A binder for this site on the ribosomal silencing factor RsfS has to cover a chemically mixed surface. Aliphatic and aromatic side chains lie across a sheet and its neighboring helices, with acidic residues, serines and loop backbone among them. Burying nonpolar surface is generally favorable, but any polar group buried along with it loses its water and needs a new partner.

The target sequence is: MRSKEKALLVVELAKAKLAEDIVILDMRKVSSITDFFVIASASSTKRCQAIAENIELGLSKKEKSTSKIEGYREGLWVLVDAYDVVAHIFYTDVRKFYNLEGLWGDAPRVNLCHKKKKARSKKTSTRR

The starting design, a helical minibinder of 79 residues, is: MKKLKKSLRTVIIVLLTLALIYYLKGGKKKREKAKEFIKELLEMFEAGKSVEEAEKLYNKYSKYFGDKFKKAAEYFFNQ

All structures and outcomes here are computed rather than measured, so read every effect on binding as a prediction. Each variant is made from the incumbent, the best design so far, and is compared with it.

The first variant, R9M, is predicted to destabilize the complex severely. In the starting design, Arg9 on binder helix 1 forms a salt bridge with target Asp81 and hydrogen bonds to the backbone of target Ile33 and Tyr83. Methionine is also long and flexible, but it has neither a charge nor a side-chain donor. The variant cannot be placed reliably on the target, which suggests that this polar network helps position the binder.

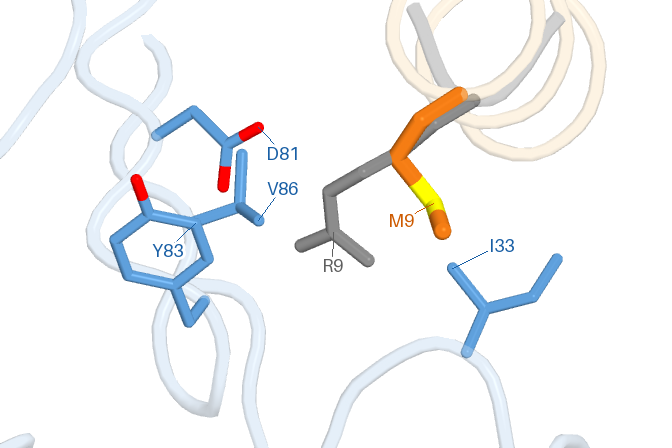
R9M, with the old side chain in gray, the new one in orange, and target Ile33, Asp81, Tyr83 and Val86 in blue. Each close-up shows one of several predicted models, with close polar atoms joined by dashes; the description keeps to bonds found in a majority of the models.

With R9N+L18F, computed binding falls steeply, and again no dependable bound arrangement emerges. Asparagine can donate hydrogen bonds, but it is neutral and probably too short to reach the partners of binder Arg9. The other replacement alters binder Leu18, which normally rests on target Trp77. Losing the arginine could account for the whole result, so phenylalanine cannot be judged here.

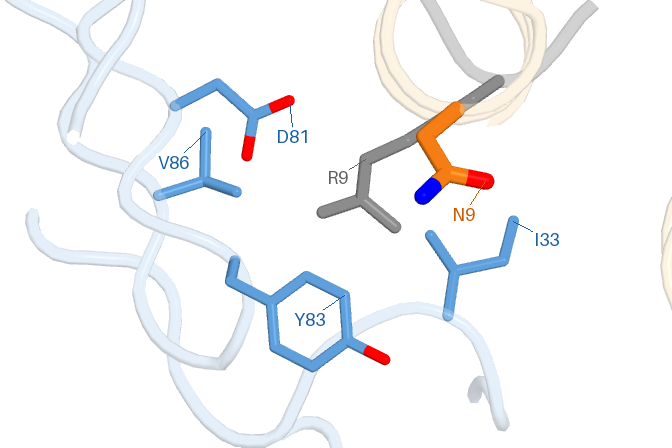
The R9N replacement beside target Ile33, Asp81, Tyr83 and Val86.

F45L leaves the modelled interaction about as strong as before. Phe45 on binder helix 2 lies against target Ile33, and leucine keeps that contact, so an aromatic ring seems unnecessary for it. The starting design remains the incumbent.

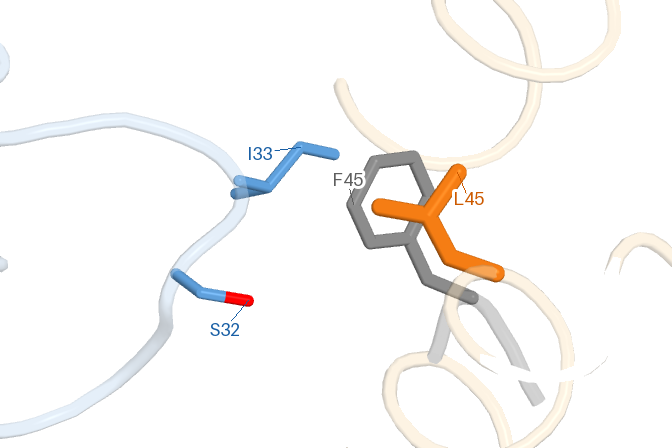
F45L next to target Ser32 and Ile33.

L42E makes the modelled interaction stronger, and this variant becomes the incumbent. Leu42 on binder helix 2 touches Val30 and Ser31 in a target loop. Glutamate gives up the valine contact but hydrogen bonds to target Ser31 and Ser32, including the backbone of Ser32. Binder Arg9 also settles against target Ile33. The likely lesson is that a loop offering hydroxyl and backbone donors is better matched by a carboxylate than by a hydrocarbon.

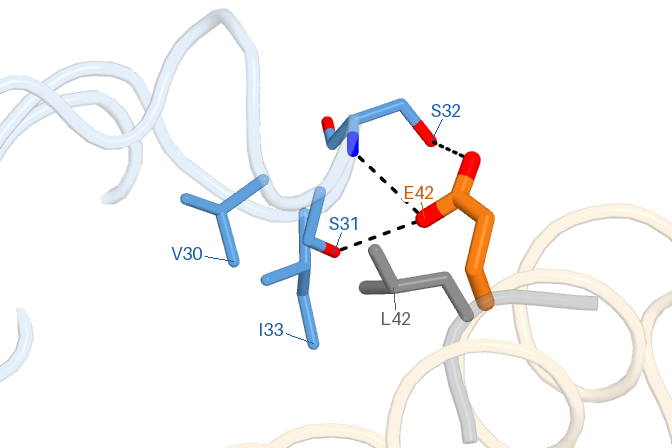
L42E at the target loop of Val30, Ser31, Ser32 and Ile33.

After T17S, computed binding is essentially unchanged, and the threonine is retained. Thr17 on binder helix 1 hydrogen bonds to target His88 and lies against both His88 and Trp77. Serine preserves the hydrogen bond while its packing shifts to target Phe37, so the threonine methyl group appears dispensable.

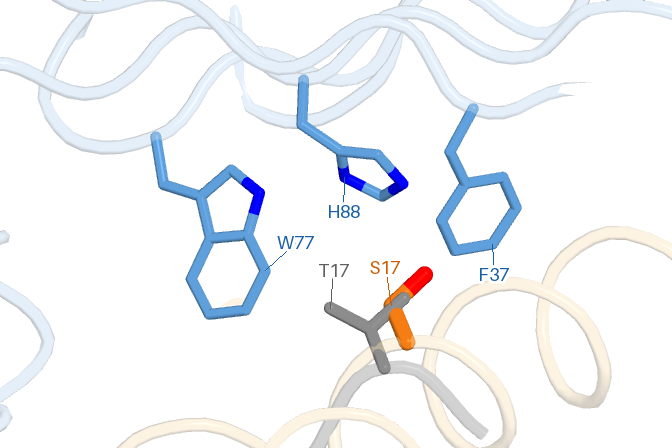
T17S among target Phe37, Trp77 and His88.

E42L+K60N weakens the modelled interaction. Returning binder position 42 to leucine restores contact with target Val30 but removes the hydrogen bonds to the serines. Position 60, on binder helix 3, has no lasting contact with the target as either lysine or asparagine. Since L42E alone improves the prediction, its reversal is the probable cause.

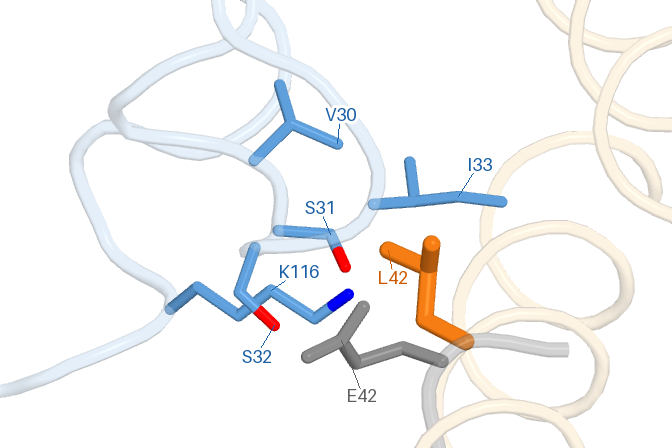
E42L with target Val30, Ser31, Ser32, Ile33 and Lys116.

For L18N+K71I, computed binding goes down. On binder helix 1, the polar Asn18 only grazes the ring of target Trp77, where leucine packs against it. On binder helix 4, position 71 has marginal contact with target Tyr98 both before and after. The lost cover on tryptophan is the more plausible explanation, though this pair does not separate the two replacements.

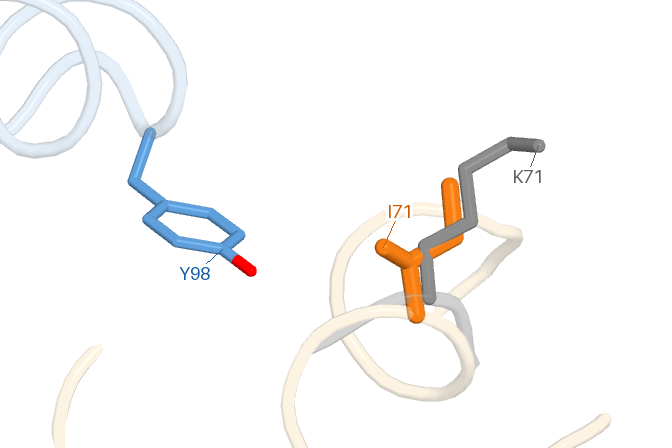
The K71I replacement near target Tyr98.

L24E has no clear effect on predicted binding and is not carried forward. Leu24 on binder helix 1 contacts target Leu103 and Trp104, whereas glutamate loses that packing and sits near the like charge of target Asp106. Meanwhile, binder Arg31 gains a salt bridge to the same aspartate, which may offset the local cost.

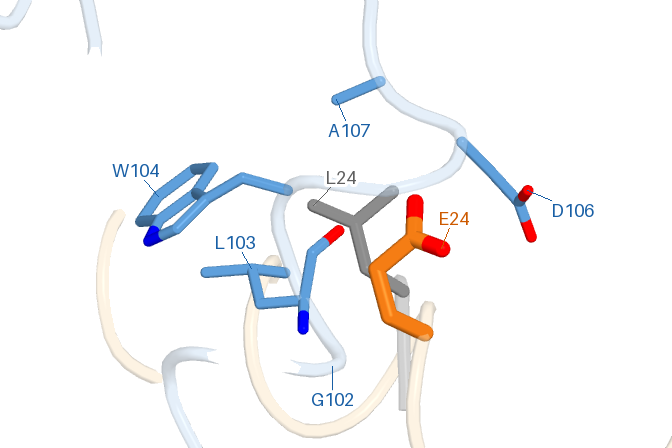
L24E alongside target Gly102, Leu103, Trp104, Asp106 and Ala107.

L18T is predicted to destabilize the complex. Like asparagine, threonine at binder position 18 scarcely reaches target Trp77. With no second replacement to confuse matters, this variant supports the inference that the broad indole ring is better served by the reach and nonpolar surface of leucine.

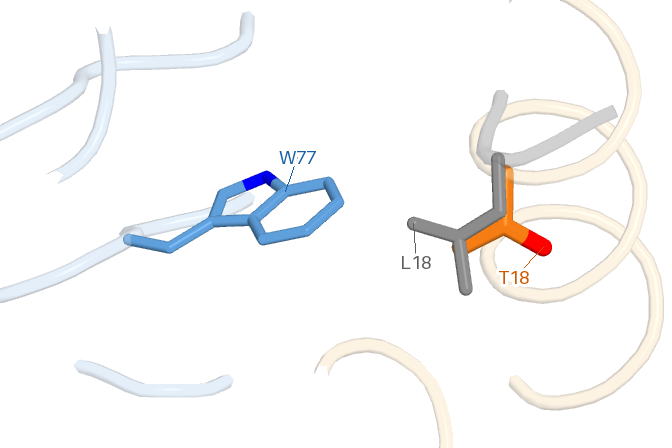
L18T and target Trp77.

With F45Y+Y75V, computed binding goes up, and both replacements enter the incumbent. Binder Tyr45 keeps the contact with target Ile33 but loses that with Ser32. On binder helix 4, Tyr75 lies along target Gly71, Glu74, Leu76 and Trp77, making backbone hydrogen bonds there. Valine instead nestles against target Leu76, Val94 and Tyr98, while binder Gln79 gains a hydrogen bond to the backbone of target Leu76 and binder Lys71 meets target Tyr98. A compact nonpolar residue may seat this helix better, but neither replacement is tested alone, so the gain belongs to the pair.

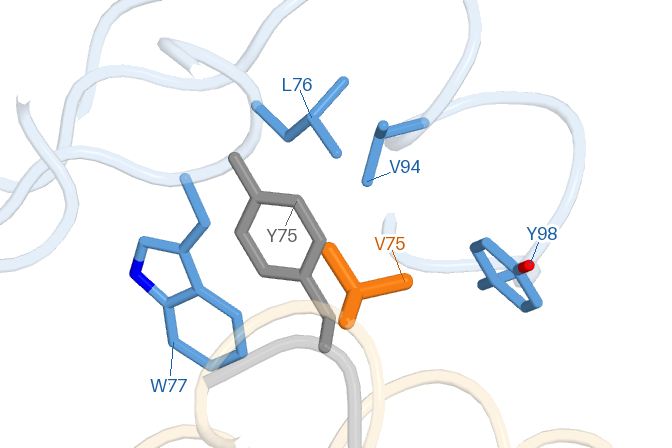
Y75V with target Leu76, Trp77, Val94 and Tyr98, the old binder overlaid on the new pose.

The modelled interaction gets weaker with K35D+E42M. Methionine at binder position 42 touches target Ser31 but makes none of glutamate's hydrogen bonds. Earlier on helix 2, binder Lys35 has no persistent target contact, and aspartate merely brushes target Leu112. The result fits a preference for a carboxylate at the serine loop, although K35D may contribute.

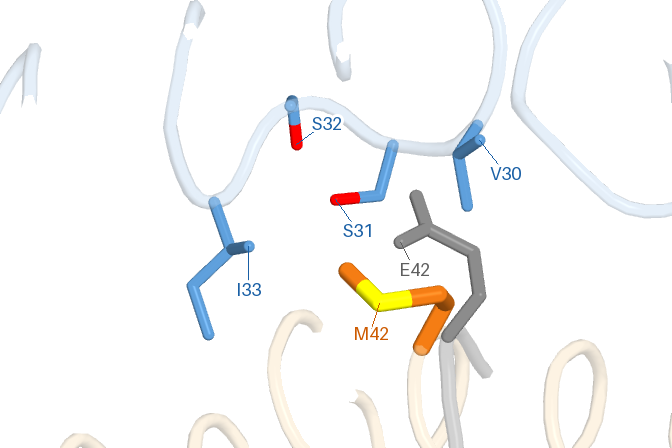
E42M facing target Val30, Ser31, Ser32 and Ile33.

A72G lowers computed binding. The methyl group of Ala72 on binder helix 4 rests on target Tyr98. Glycine leaves only glancing contact with target Tyr98 and Trp77, and binder Val75 loses touch with target Leu76. Because glycine also favors helices much less than alanine does, both lost packing and a looser helix could be involved.

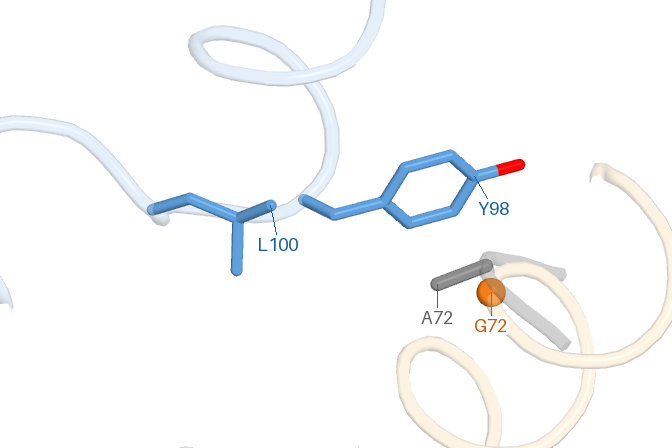
A72G near target Tyr98 and Leu100.

Under E42D, predicted binding holds about level, and glutamate stays. Despite its shorter reach, binder Asp42 still hydrogen bonds to target Ser31 and Ser32 and to the Ser32 backbone. Set beside the leucine and methionine variants, this suggests that the carboxylate matters more than the exact length of its side chain.

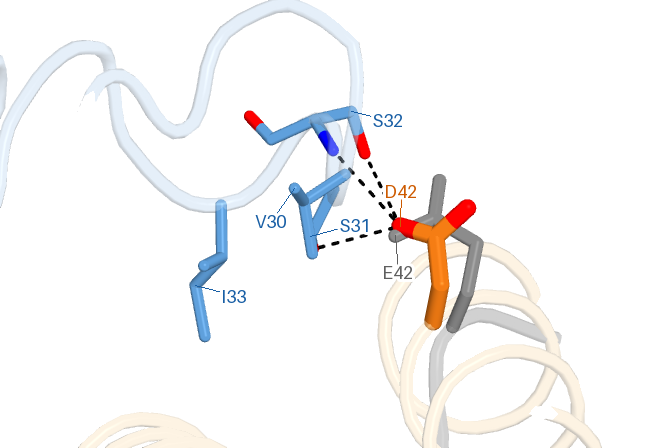
E42D beside target Val30, Ser31, Ser32 and Ile33.

I13R makes the modelled interaction much weaker. Ile13 on binder helix 1 fits among target Ile33, Phe37, Leu79 and Val86. Of these, arginine keeps only Val86, while forming a salt bridge with target Asp81 and a hydrogen bond to the backbone of target Tyr83. Those partners already serve binder Arg9, which now loses its backbone hydrogen bonds. The new salt bridge apparently comes at the price of both hydrophobic packing and a neighbor's network.

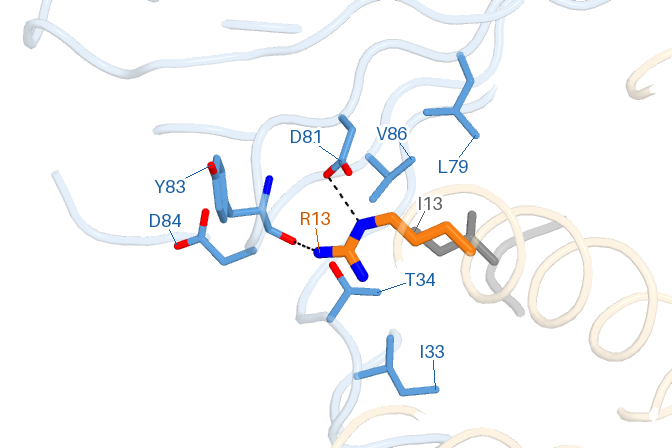
I13R surrounded by target Ile33, Thr34, Leu79, Asp81, Tyr83, Asp84 and Val86.

I13H also sends computed binding sharply down. Histidine touches target Thr34 and Val86 but loses Ile33, Phe37 and Leu79, and binder Arg9 and Ile12 both lose contact with target Ile33. Histidine is often neutral, so charge alone is unlikely to explain both results at this position. More probably, the patch needs a compact aliphatic shape.

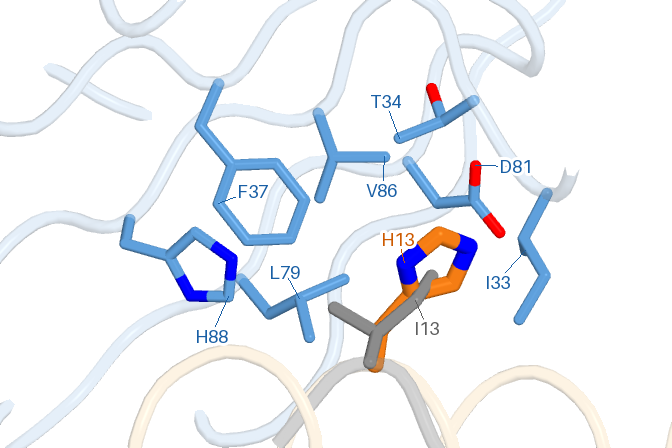
I13H among target Ile33, Thr34, Phe37, Leu79, Asp81, Val86 and His88.

A72Y is predicted to leave the complex about as stable as before, so alanine is kept. Binder Tyr72 maintains contact with target Tyr98 and adds a hydrogen bond to its backbone. However, binder Lys68 loses a hydrogen bond to the backbone of target Phe97, and binder Val75 parts from target Leu76. These changes may cancel. Taken with the glycine result, the position seems to need a side chain but to gain little from extra bulk.

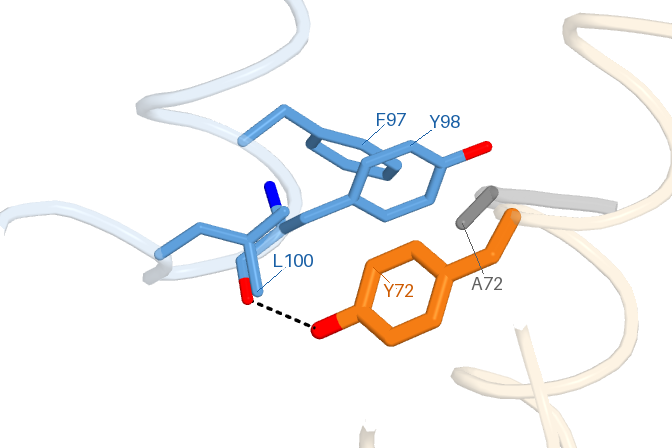
A72Y with target Phe97, Tyr98 and Leu100.

With I21W, computed binding hardly moves, and the incumbent stands. Ile21 on binder helix 1 meets target Leu100 and Leu103. Tryptophan retains both and also reaches target Asn99, so there appears to be room for a large ring, though no evident reward.

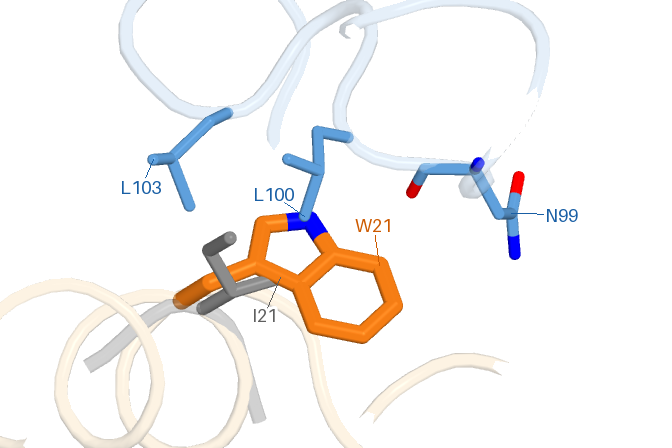
I21W next to target Asn99, Leu100 and Leu103.

L16P+Q79I is predicted to destabilize the complex greatly, leaving no trustworthy placement of the binder. In the incumbent, binder Leu16 contacts target Met27, while the binder's terminal Gln79 lies against target Gly71 and Glu74 and hydrogen bonds to the backbone of target Leu76 and Trp77. Proline lacks a backbone NH and could distort helix 1, and an isoleucine side chain cannot make glutamine's hydrogen bonds. Either or both could be responsible.

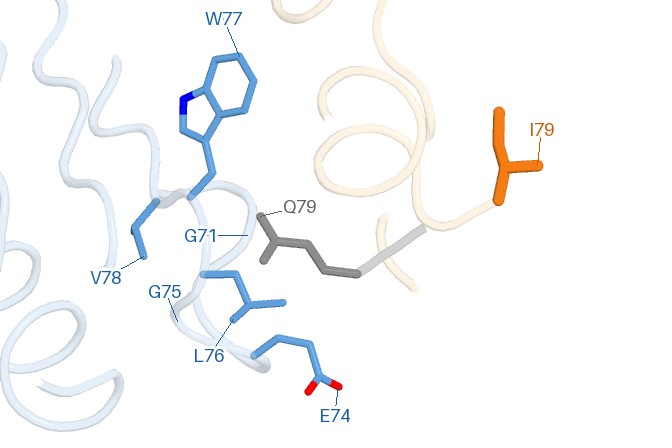
Q79I with target Gly71, Glu74, Gly75, Leu76, Trp77 and Val78, the variant overlaid on the earlier design's pose.

K2N strengthens the modelled interaction and is carried forward. Neither lysine nor asparagine makes a sustained target contact from this loop at the binder's amino terminus. Elsewhere, binder Thr17 gains contact with target Leu103, but the contacts do not explain how the replacement helps.

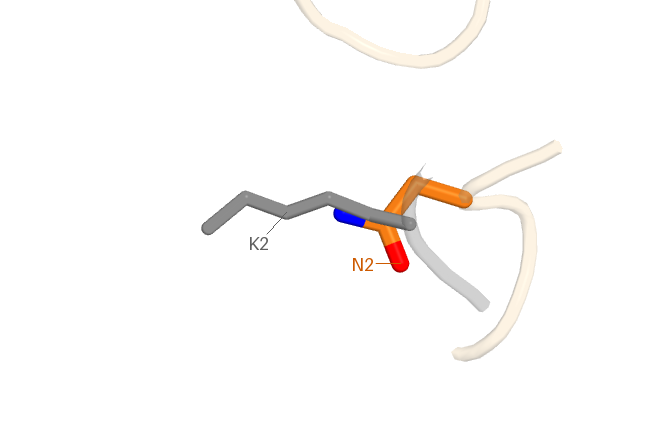
K2N, with no target residue close enough to be drawn.

The best design overall combines K2N+L42E+F45Y+Y75V, and its predicted binding is far stronger than that of the starting design.

Its sequence is: MNKLKKSLRTVIIVLLTLALIYYLKGGKKKREKAKEFIKELEEMYEAGKSVEEAEKLYNKYSKYFGDKFKKAAEVFFNQ

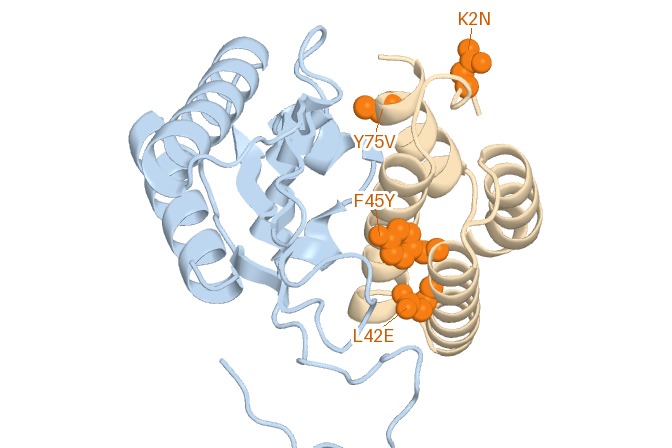
The whole final complex, with the target in pale blue, the binder in pale orange, and side chains that differ from the start as orange spheres.

The predictions favor a binder whose first helix pairs a polar anchor with close hydrophobic packing. That means arginine at binder position 9 for target Asp81 and the nearby backbone, isoleucine at 13 for the patch around target Phe37 and Val86, and leucine at 18 for target Trp77. On helix 2, they favor a carboxylate at 42, either glutamate or aspartate, facing target Ser31 and Ser32. On helix 4, they favor at least a methyl group at 72 against target Tyr98, with valine at 75 supported only in combination with tyrosine at 45. Asparagine at binder position 2 is favored for no clear structural reason.

The models allow some freedom at binder positions 17 (threonine or serine), 21 (isoleucine or tryptophan), 24 (leucine or glutamate) and 45 (leucine or an aromatic residue). They argue against removing the arginine at 9, putting bulky polar or charged residues at 13, using small polar residues at 18, facing the serine loop with a nonpolar residue at 42, or placing glycine at 72. Proline within helix 1 and loss of binder Gln79 are also suspect, although they are tested only together.